Mutating a minibinder against a thioesterase-like domain

The target was a fluoroacetyl-CoA-specific thioesterase-like domain-containing protein from the Terrabacteria group: MLSAGTTNTEEIMVSDSNTALSMGSGTLRVFATPAMIALMEGTAAQSVEPLLEKGQTTVGTEISIKHVSASPVGAHIRCESTLTEVNDRALTFEVKAYDNAGLIGEGTHHRFIVDAAKFYKKATGKLA

The starting design was a 64-residue minibinder: SINWDVRAFLLEYKGVFYYVTIIYDKNIGIYEVFVSYNAHGKPFKARKTKKKPTKEDIKALIDS

Predicted complex (target, then binder):
């Protein structure tokens, strides 16, 4: 049942594949802000995906967070999502990420329930 | 320590969805805009500015 209070946790290690240097978002071998966002969006998306009706998925429409600590290669990142509001097809999440030393980022994430085939068809139009 | 406000969102432009990330470094007062095709993708455009970027600024960056 899709309802407020739904949670999920995902984990990832900082490696040279997800650093600011490798992703082009900075020059240091630290966990990239875009990688943290991808983890947060993925954690939230997975928390609700099994609860959706057949043929549905969610798409991220916005994330607004603070990134407050750098995490070097080798750090363990843990992300937690909480579904805080369901308003028809609009979903609001709180998201938090931690490394070995504590909180590294937190904020609010919005997702929208869509028909998967319809949304994918629109996305593939950009390749035409 | 770092002190960044981060916002990311989908932008539809010329029939294409772009994933836009804006990082505001509160310690130095600089915005950085990244454009990619999705949250997992490597950005293919980036720009730093002192002023908050508008949608028109982001569209211009995509076209540059």
């Amino acid at each position: 049942m899709l309802s407020a209070g739904t949670t999920n946790t995902e984990e990832i290690m900082v490696s040279d594949s997800n650093t600011a240097l490798s992703m082009g978002s900075g020059t240091l071998r630290v966990f990239a802000t875009p990688a943290m966002i991808a983890l947060m969006e993925g954690t939230a998306a997975q928390s609700v995906e099994p609860l959706l009706e057949k043929g549905q998925t969610t798409v991220g429409t916005e994330i607004s967070i603070k990134h407050v600590s750098a995490s070097p290669v080798g750090a363990h990142i843990r992300c937690e999502s909480t579904l805080t509001e369901v308003n028809d097809r609009a979903l609001t999440f709180e998201v938090k990420a931690y490394d070995n030393a504590g909180l590294i980022g937190e904020g609010t994430h919005h997702r929208f329930i869509v028909d998967a085939a319809k949304f994918y068809k629109k996305a593939t139009g950009k390749l035409a | 320590s770092i002190n960044w406000d981060v916002r990311a969102f989908l932008l539809e432009y010329k029939g294409v969805f772009y994933y836009v990330t804006i990082i505001y470094d509160k310690n130095i007062g600089i915005y950085e805009v990244f454009v990619s095709y999705n949250a997992h993708g490597k950005p293919f455009k980036a720009r730093k500015t002192k002023k908050k970027p508008t949608k028109e600024d982001i569209k211009a960056l995509i076209d540059s």

The site centered on a target strand running from G60 to H67. The binder's first strand lay alongside it, with binder W4, V6 and A8 making backbone hydrogen bonds to target H67, I65 and I63. Its second and third strands and a loop faced a neighboring surface, which included target S25, T33, P34, A38 and E41.

Nothing here was measured: every structure and outcome was a computed prediction. Each mutant was built on, and compared with, the best design so far, which we'll call the reference. Mutations always refer to binder residues.

We began with W4->E and I30->L. W4, in the first strand, rested against target H67, while I30, in the third, had no lasting contact. The predicted outcome was a less stable complex. No reliable binding pose emerged, so there were no new contacts to interpret, and neither mutation could be blamed individually.

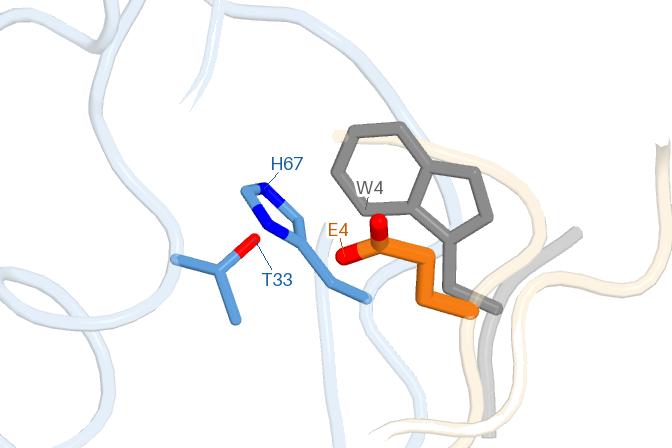
W4->E near target T33 and H67, with the old side chain gray, the new one orange and target residues blue. Here and below, any dashes link polar atoms that lie close in one sampled model; the text follows the consensus of the predictions, so the two can differ.

Next came E32->K and F34->L, in the third strand. E32 only grazed target S25, and F34 leaned on it. The predicted effect on binding was positive. K32 lay against S25 and hydrogen-bonded to its backbone, while L34 reached both S25 and target P34. Binder Y19 also gained contact with target I37, and binder K42 a hydrogen bond to the target's S22 backbone. Lysine can donate to a backbone carbonyl, and leucine may have fitted more closely, but the credit belonged to the pair. This became the reference.

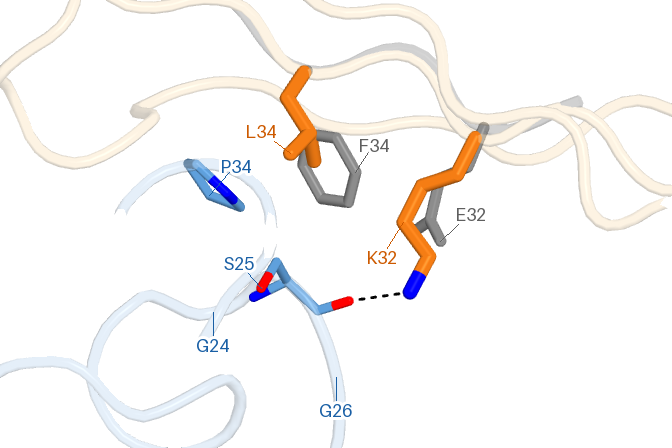
F34->L and E32->K beside target G24, S25, G26 and P34.

V6->A shortened a first-strand residue that touched target T33, I37 and I65. When it was introduced, the modelled complex was about as tight as before. Alanine kept only I65, including the backbone hydrogen bond, and several contacts shifted elsewhere. Strand pairing probably mattered more here than side-chain bulk. The reference stayed.

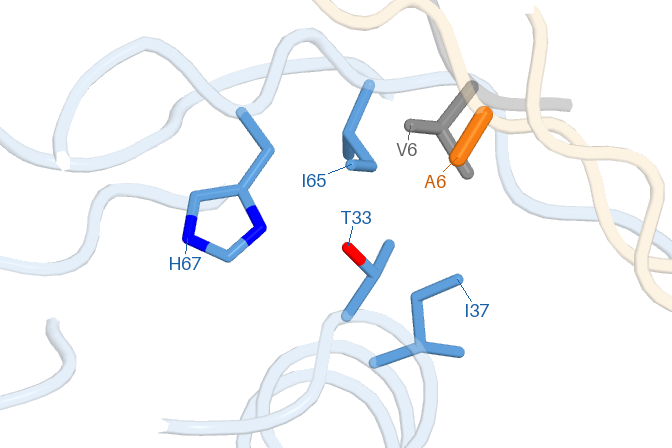
V6->A with target T33, I37, I65 and H67.

A39->P and H40->F changed the loop after the third strand. A39 touched target E41, and H40 sat against target A38, hydrogen-bonding to its backbone. The model indicated essentially unaltered binding. P39 and F40 kept the same neighbors without the hydrogen bond, suggesting that the bond was dispensable or its loss was offset. Neither mutation was kept.

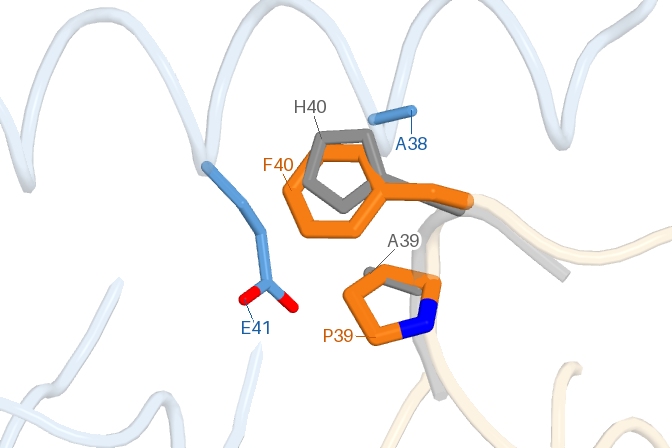
A39->P and H40->F beside target A38 and E41.

Then came V16->I and K42->P. V16, in the second strand, brushed target K126, while K42, in the loop, contacted target M23 and the S22 backbone. The computed outcome was a destabilized complex. I16 made fuller contact with K126, but P42 held on to nothing, and binder A39 lost target E41. Proline may have constrained the loop awkwardly, though it was not tested alone.

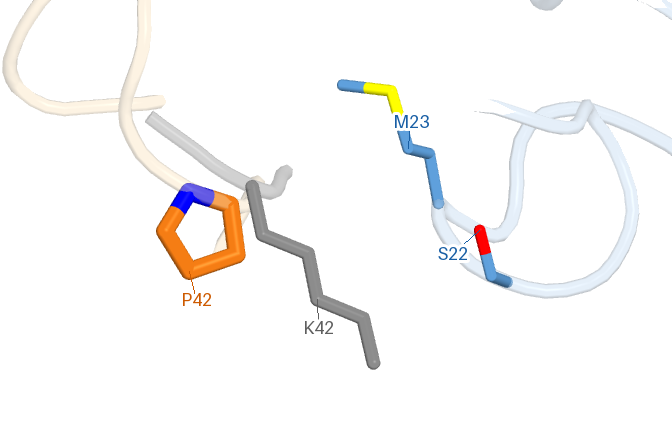
K42->P near target S22 and M23.

H40->I again replaced the histidine that bonded to target A38. The effect on predicted binding was negative. Isoleucine only skimmed target M23 and A38, and binder K42 lost its hydrogen bond to target S22. Since phenylalanine had been tolerated alongside P39, the trouble was perhaps isoleucine's branching next to the backbone, which limits the shapes a loop can adopt.

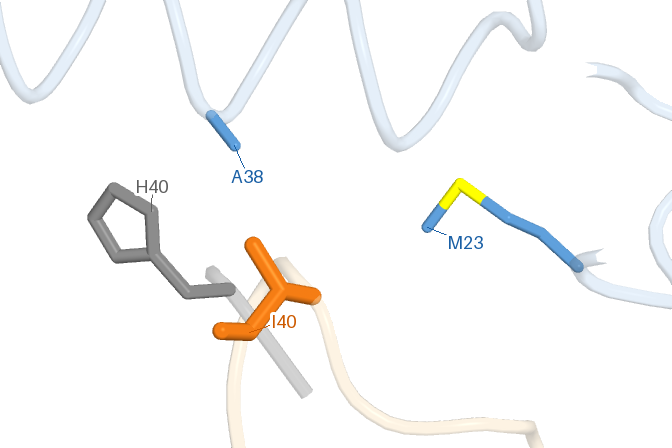
H40->I with target M23 and A38.

L34->I swapped the leucine touching target S25 and P34 for its isomer. With this mutation, the complex was predicted to be weaker. I34 kept S25 but lost target P34, and binder K42 slipped off target M23. The two side chains are similarly hydrophobic, so shape was the likely cause: leucine carries its branch farther out.

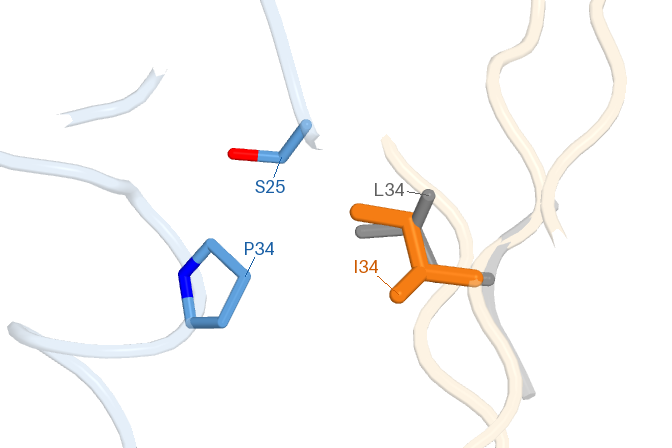
L34->I beside target S25 and P34.

H40->G removed the side chain that lay against target A38. The model reported improved binding. Glycine made only glancing contact with target M23, P34 and A38, and binder K42 lost its bond to target S22. However, binder A39 now met A38, and binder R7 met target S64. Glycine's backbone freedom may have let the loop settle more comfortably. This mutant became the reference, carrying K32, L34 and G40.

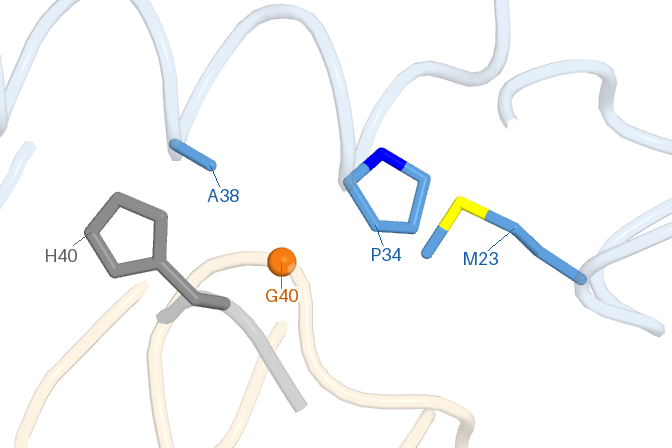
H40->G with target M23, P34 and A38.

L34->S put a small polar residue where leucine bridged target S25 and P34. The outcome was a complex computed to be less stable. Serine kept no consistent contact with the target, presumably being too short and too polar to cover the proline ring.

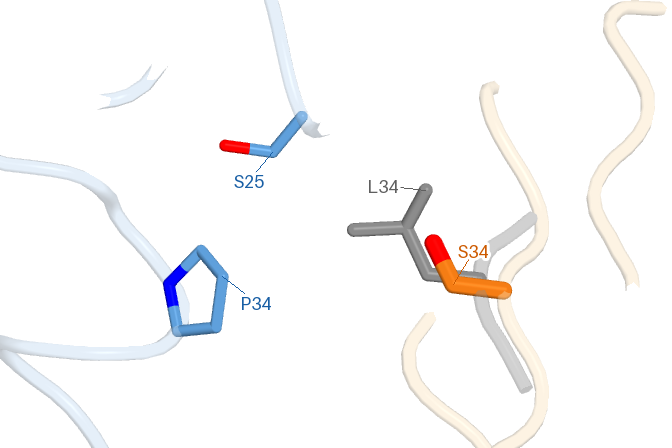
L34->S near target S25 and P34.

W4->K replaced the tryptophan lying against target H67. Its predicted effect on binding was roughly neutral. Lysine lost the side-chain contact but kept the backbone hydrogen bond, and binder I2 picked up target A70. An aromatic ring was apparently not essential here, and the reference stayed.

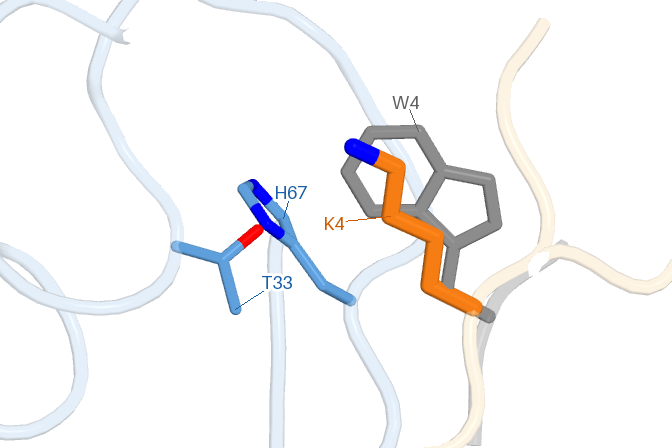
W4->K with target T33 and H67.

L34->R brought a long, charged side chain to leucine's place against target S25 and P34. Once it was introduced, the modelled complex was far weaker. Arginine touched only target P34. Binder K32 lost its hydrogen bond to S25, and binder Y19 lost target I37. A bulky charge with no acidic partner probably disturbed the surrounding fit.

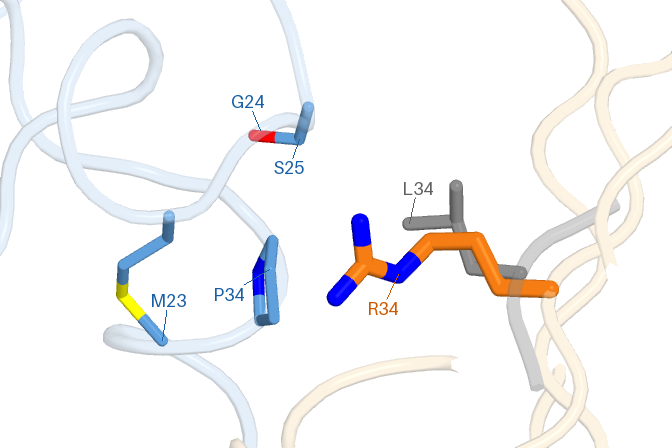
L34->R among target M23, G24, S25 and P34.

E12->D and G40->T followed. E12, in the first strand, made faint contact with target K122, as G40 did with target M23, P34 and A38. The model gave impaired binding. D12 formed a salt bridge with K122, yet T40 only brushed A38, and binder L34 lost target P34. Threonine branches next to the backbone, as isoleucine does, making it a plausible but unproven culprit.

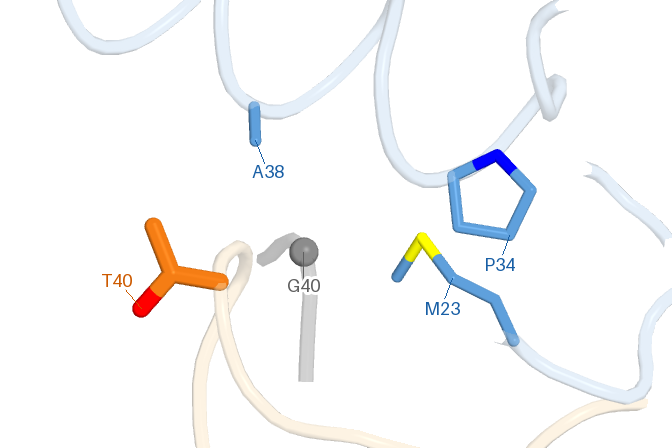
G40->T with target M23, P34 and A38.

L34->I was then combined with P43->A. L34 contacted target S25 and P34, while P43, in the loop, just reached target M23. The predicted outcome was destabilization. Isoleucine again lost target P34, and alanine grazed M23 much as proline had. The earlier result for L34->I alone suggested that it could account for the decline.

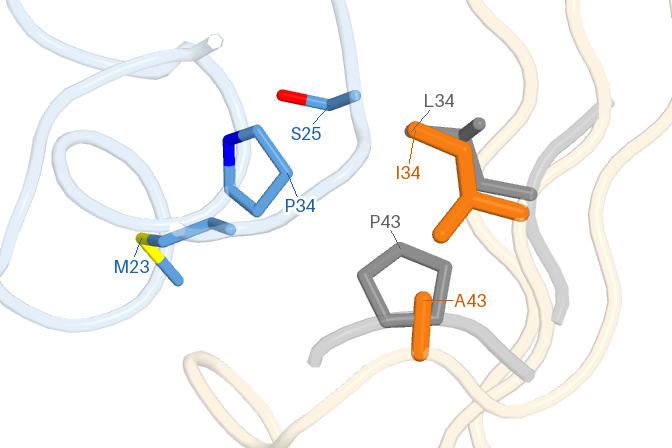
L34->I and P43->A near target M23, S25 and P34.

V16->K altered a valine that, in this reference, rested against target K126. The computed effect on binding was about neutral. K16 kept only a light touch on K126. Two flexible lysines can point their charges apart, which may explain the tolerance. The mutation was not kept.

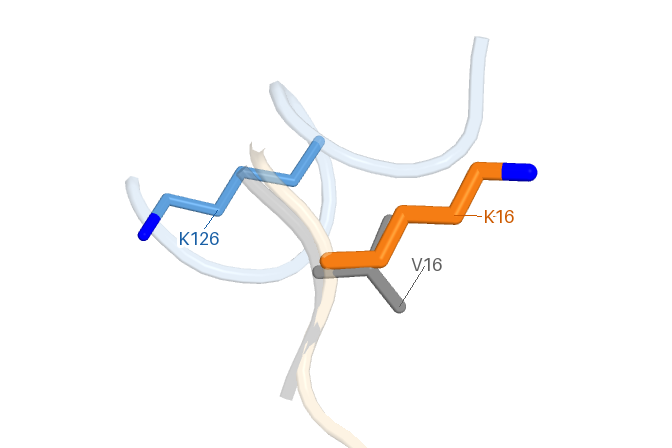
V16->K beside target K126.

Next were I23->V and P43->Y. I23, in the second strand, contacted target T33, and P43 skimmed target M23. When both were introduced, the predicted complex was much weaker. V23 lost T33, while Y43 moved against target S25 and P34. Binder L34 lost target P34, binder D5 lost its salt bridge to target K66, and binder R7 lost target S64. Tyrosine may have competed with leucine for space, although the shortened residue 23 could also have contributed.

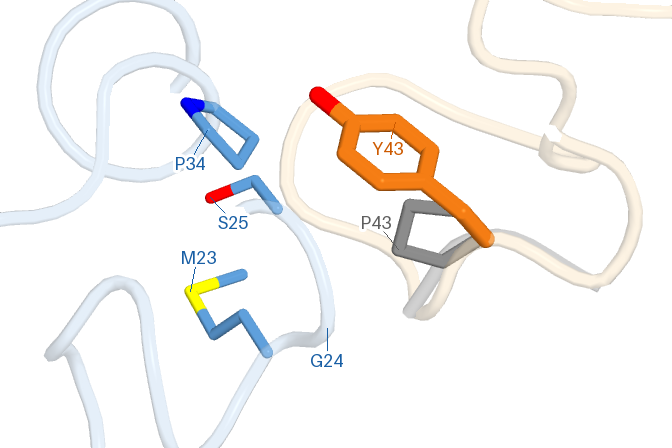
P43->Y with target M23, G24, S25 and P34.

A8->Y enlarged a first-strand residue whose backbone paired with target I63. The model indicated severely impaired binding. Tyrosine kept the pairing, contacted target I37, E41 and I63, and hydrogen-bonded to E41. But binder Y19 lost its own hold on I37 and its hydrogen bond to E41, and binder V16 lost target K126. The new ring seemed to displace a neighbor that was already doing the same job.

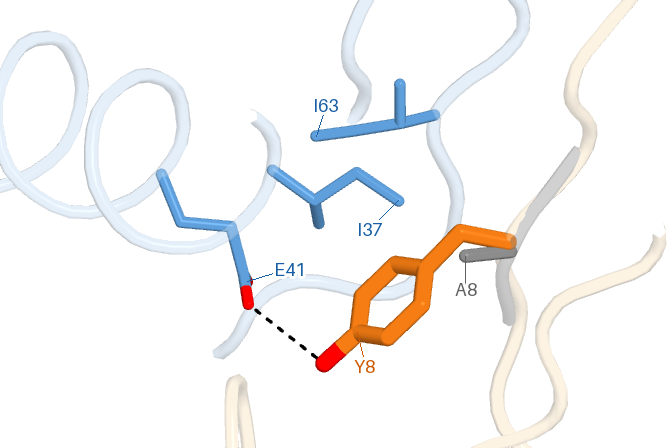
A8->Y among target I37, E41 and I63.

R7->W replaced a first-strand arginine that formed a salt bridge with target E62 and touched target S64. The computed outcome was a largely unchanged complex. Tryptophan lay across both and hydrogen-bonded to E62, probably making up for the lost charge pair. The reference stayed.

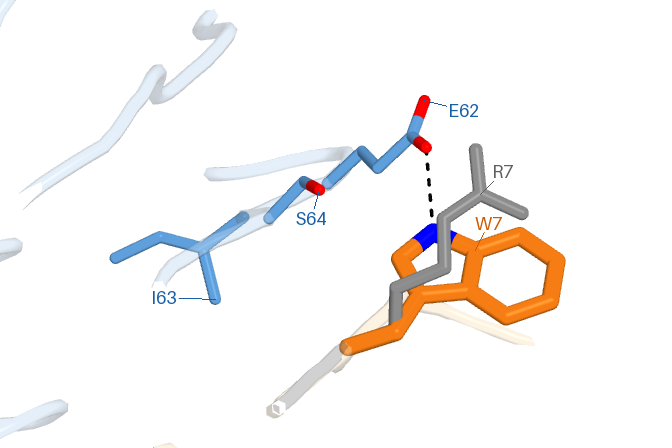
R7->W with target E62, I63 and S64.

W4->Y put a smaller aromatic ring where tryptophan met target H67. The predicted effect on binding was positive. Tyrosine kept both the side-chain contact and the backbone hydrogen bond, while binder R7 lost target S64. The contacts did not explain the gain. This mutant became the reference.

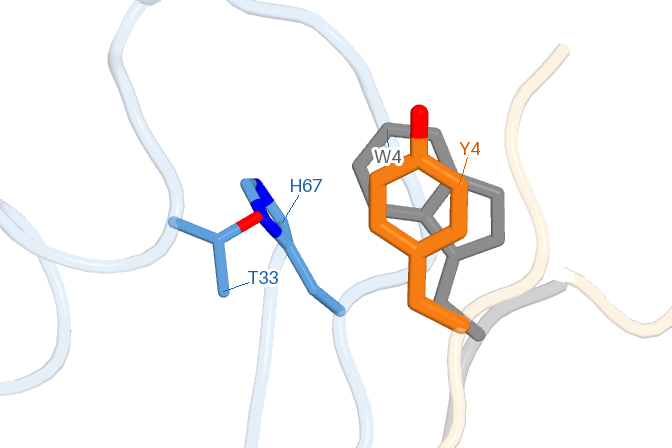
W4->Y beside target T33 and H67.

That reference was the best design overall, carrying W4->Y, E32->K, F34->L and H40->G. It had a confidently modelled interface and was predicted to bind far better than the starting design.

Its sequence was: SINYDVRAFLLEYKGVFYYVTIIYDKNIGIYKVLVSYNAGGKPFKARKTKKKPTKEDIKALIDS

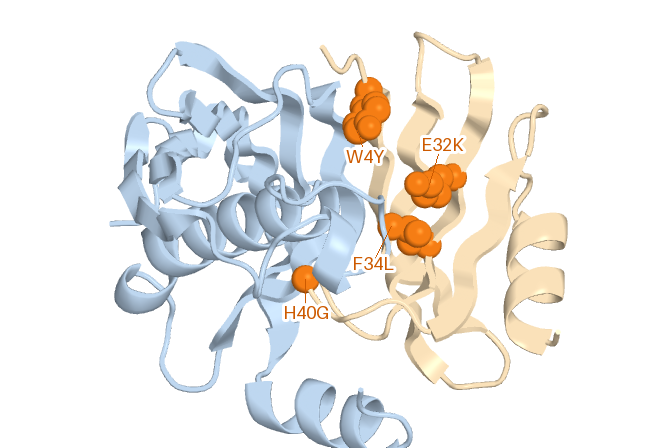
The final complex, with the target pale blue, the binder pale orange and side chains that differ from the start as orange spheres.

So what did this target want? The predictions favored a binder strand paired along target T61 to H67, through the backbones of binder residues 4, 6, 8 and 10. Tyrosine did best at position 4, valine or alanine served at 6, and arginine or tryptophan at 7. Position 8 did better with alanine than tyrosine, apparently leaving room for binder Y19 to reach target I37 and E41. Binder I2 beside target H67 to A70, D5 with target K66, and F17 against target F119 and K122 were also part of the interface, but were never varied.

On the neighboring surface, the predictions favored leucine at binder position 34, spanning target S25 and P34, together with lysine at 32 reaching the S25 backbone, and glycine in the loop at 40. They disfavored isoleucine, serine and especially arginine at 34, and side chains branched next to the backbone at 40. Proline at 42 and tyrosine at 43 were suspect, though tested only in pairs. Above all, they argued against adding bulk that gained contacts by taking them from a well-placed neighbor.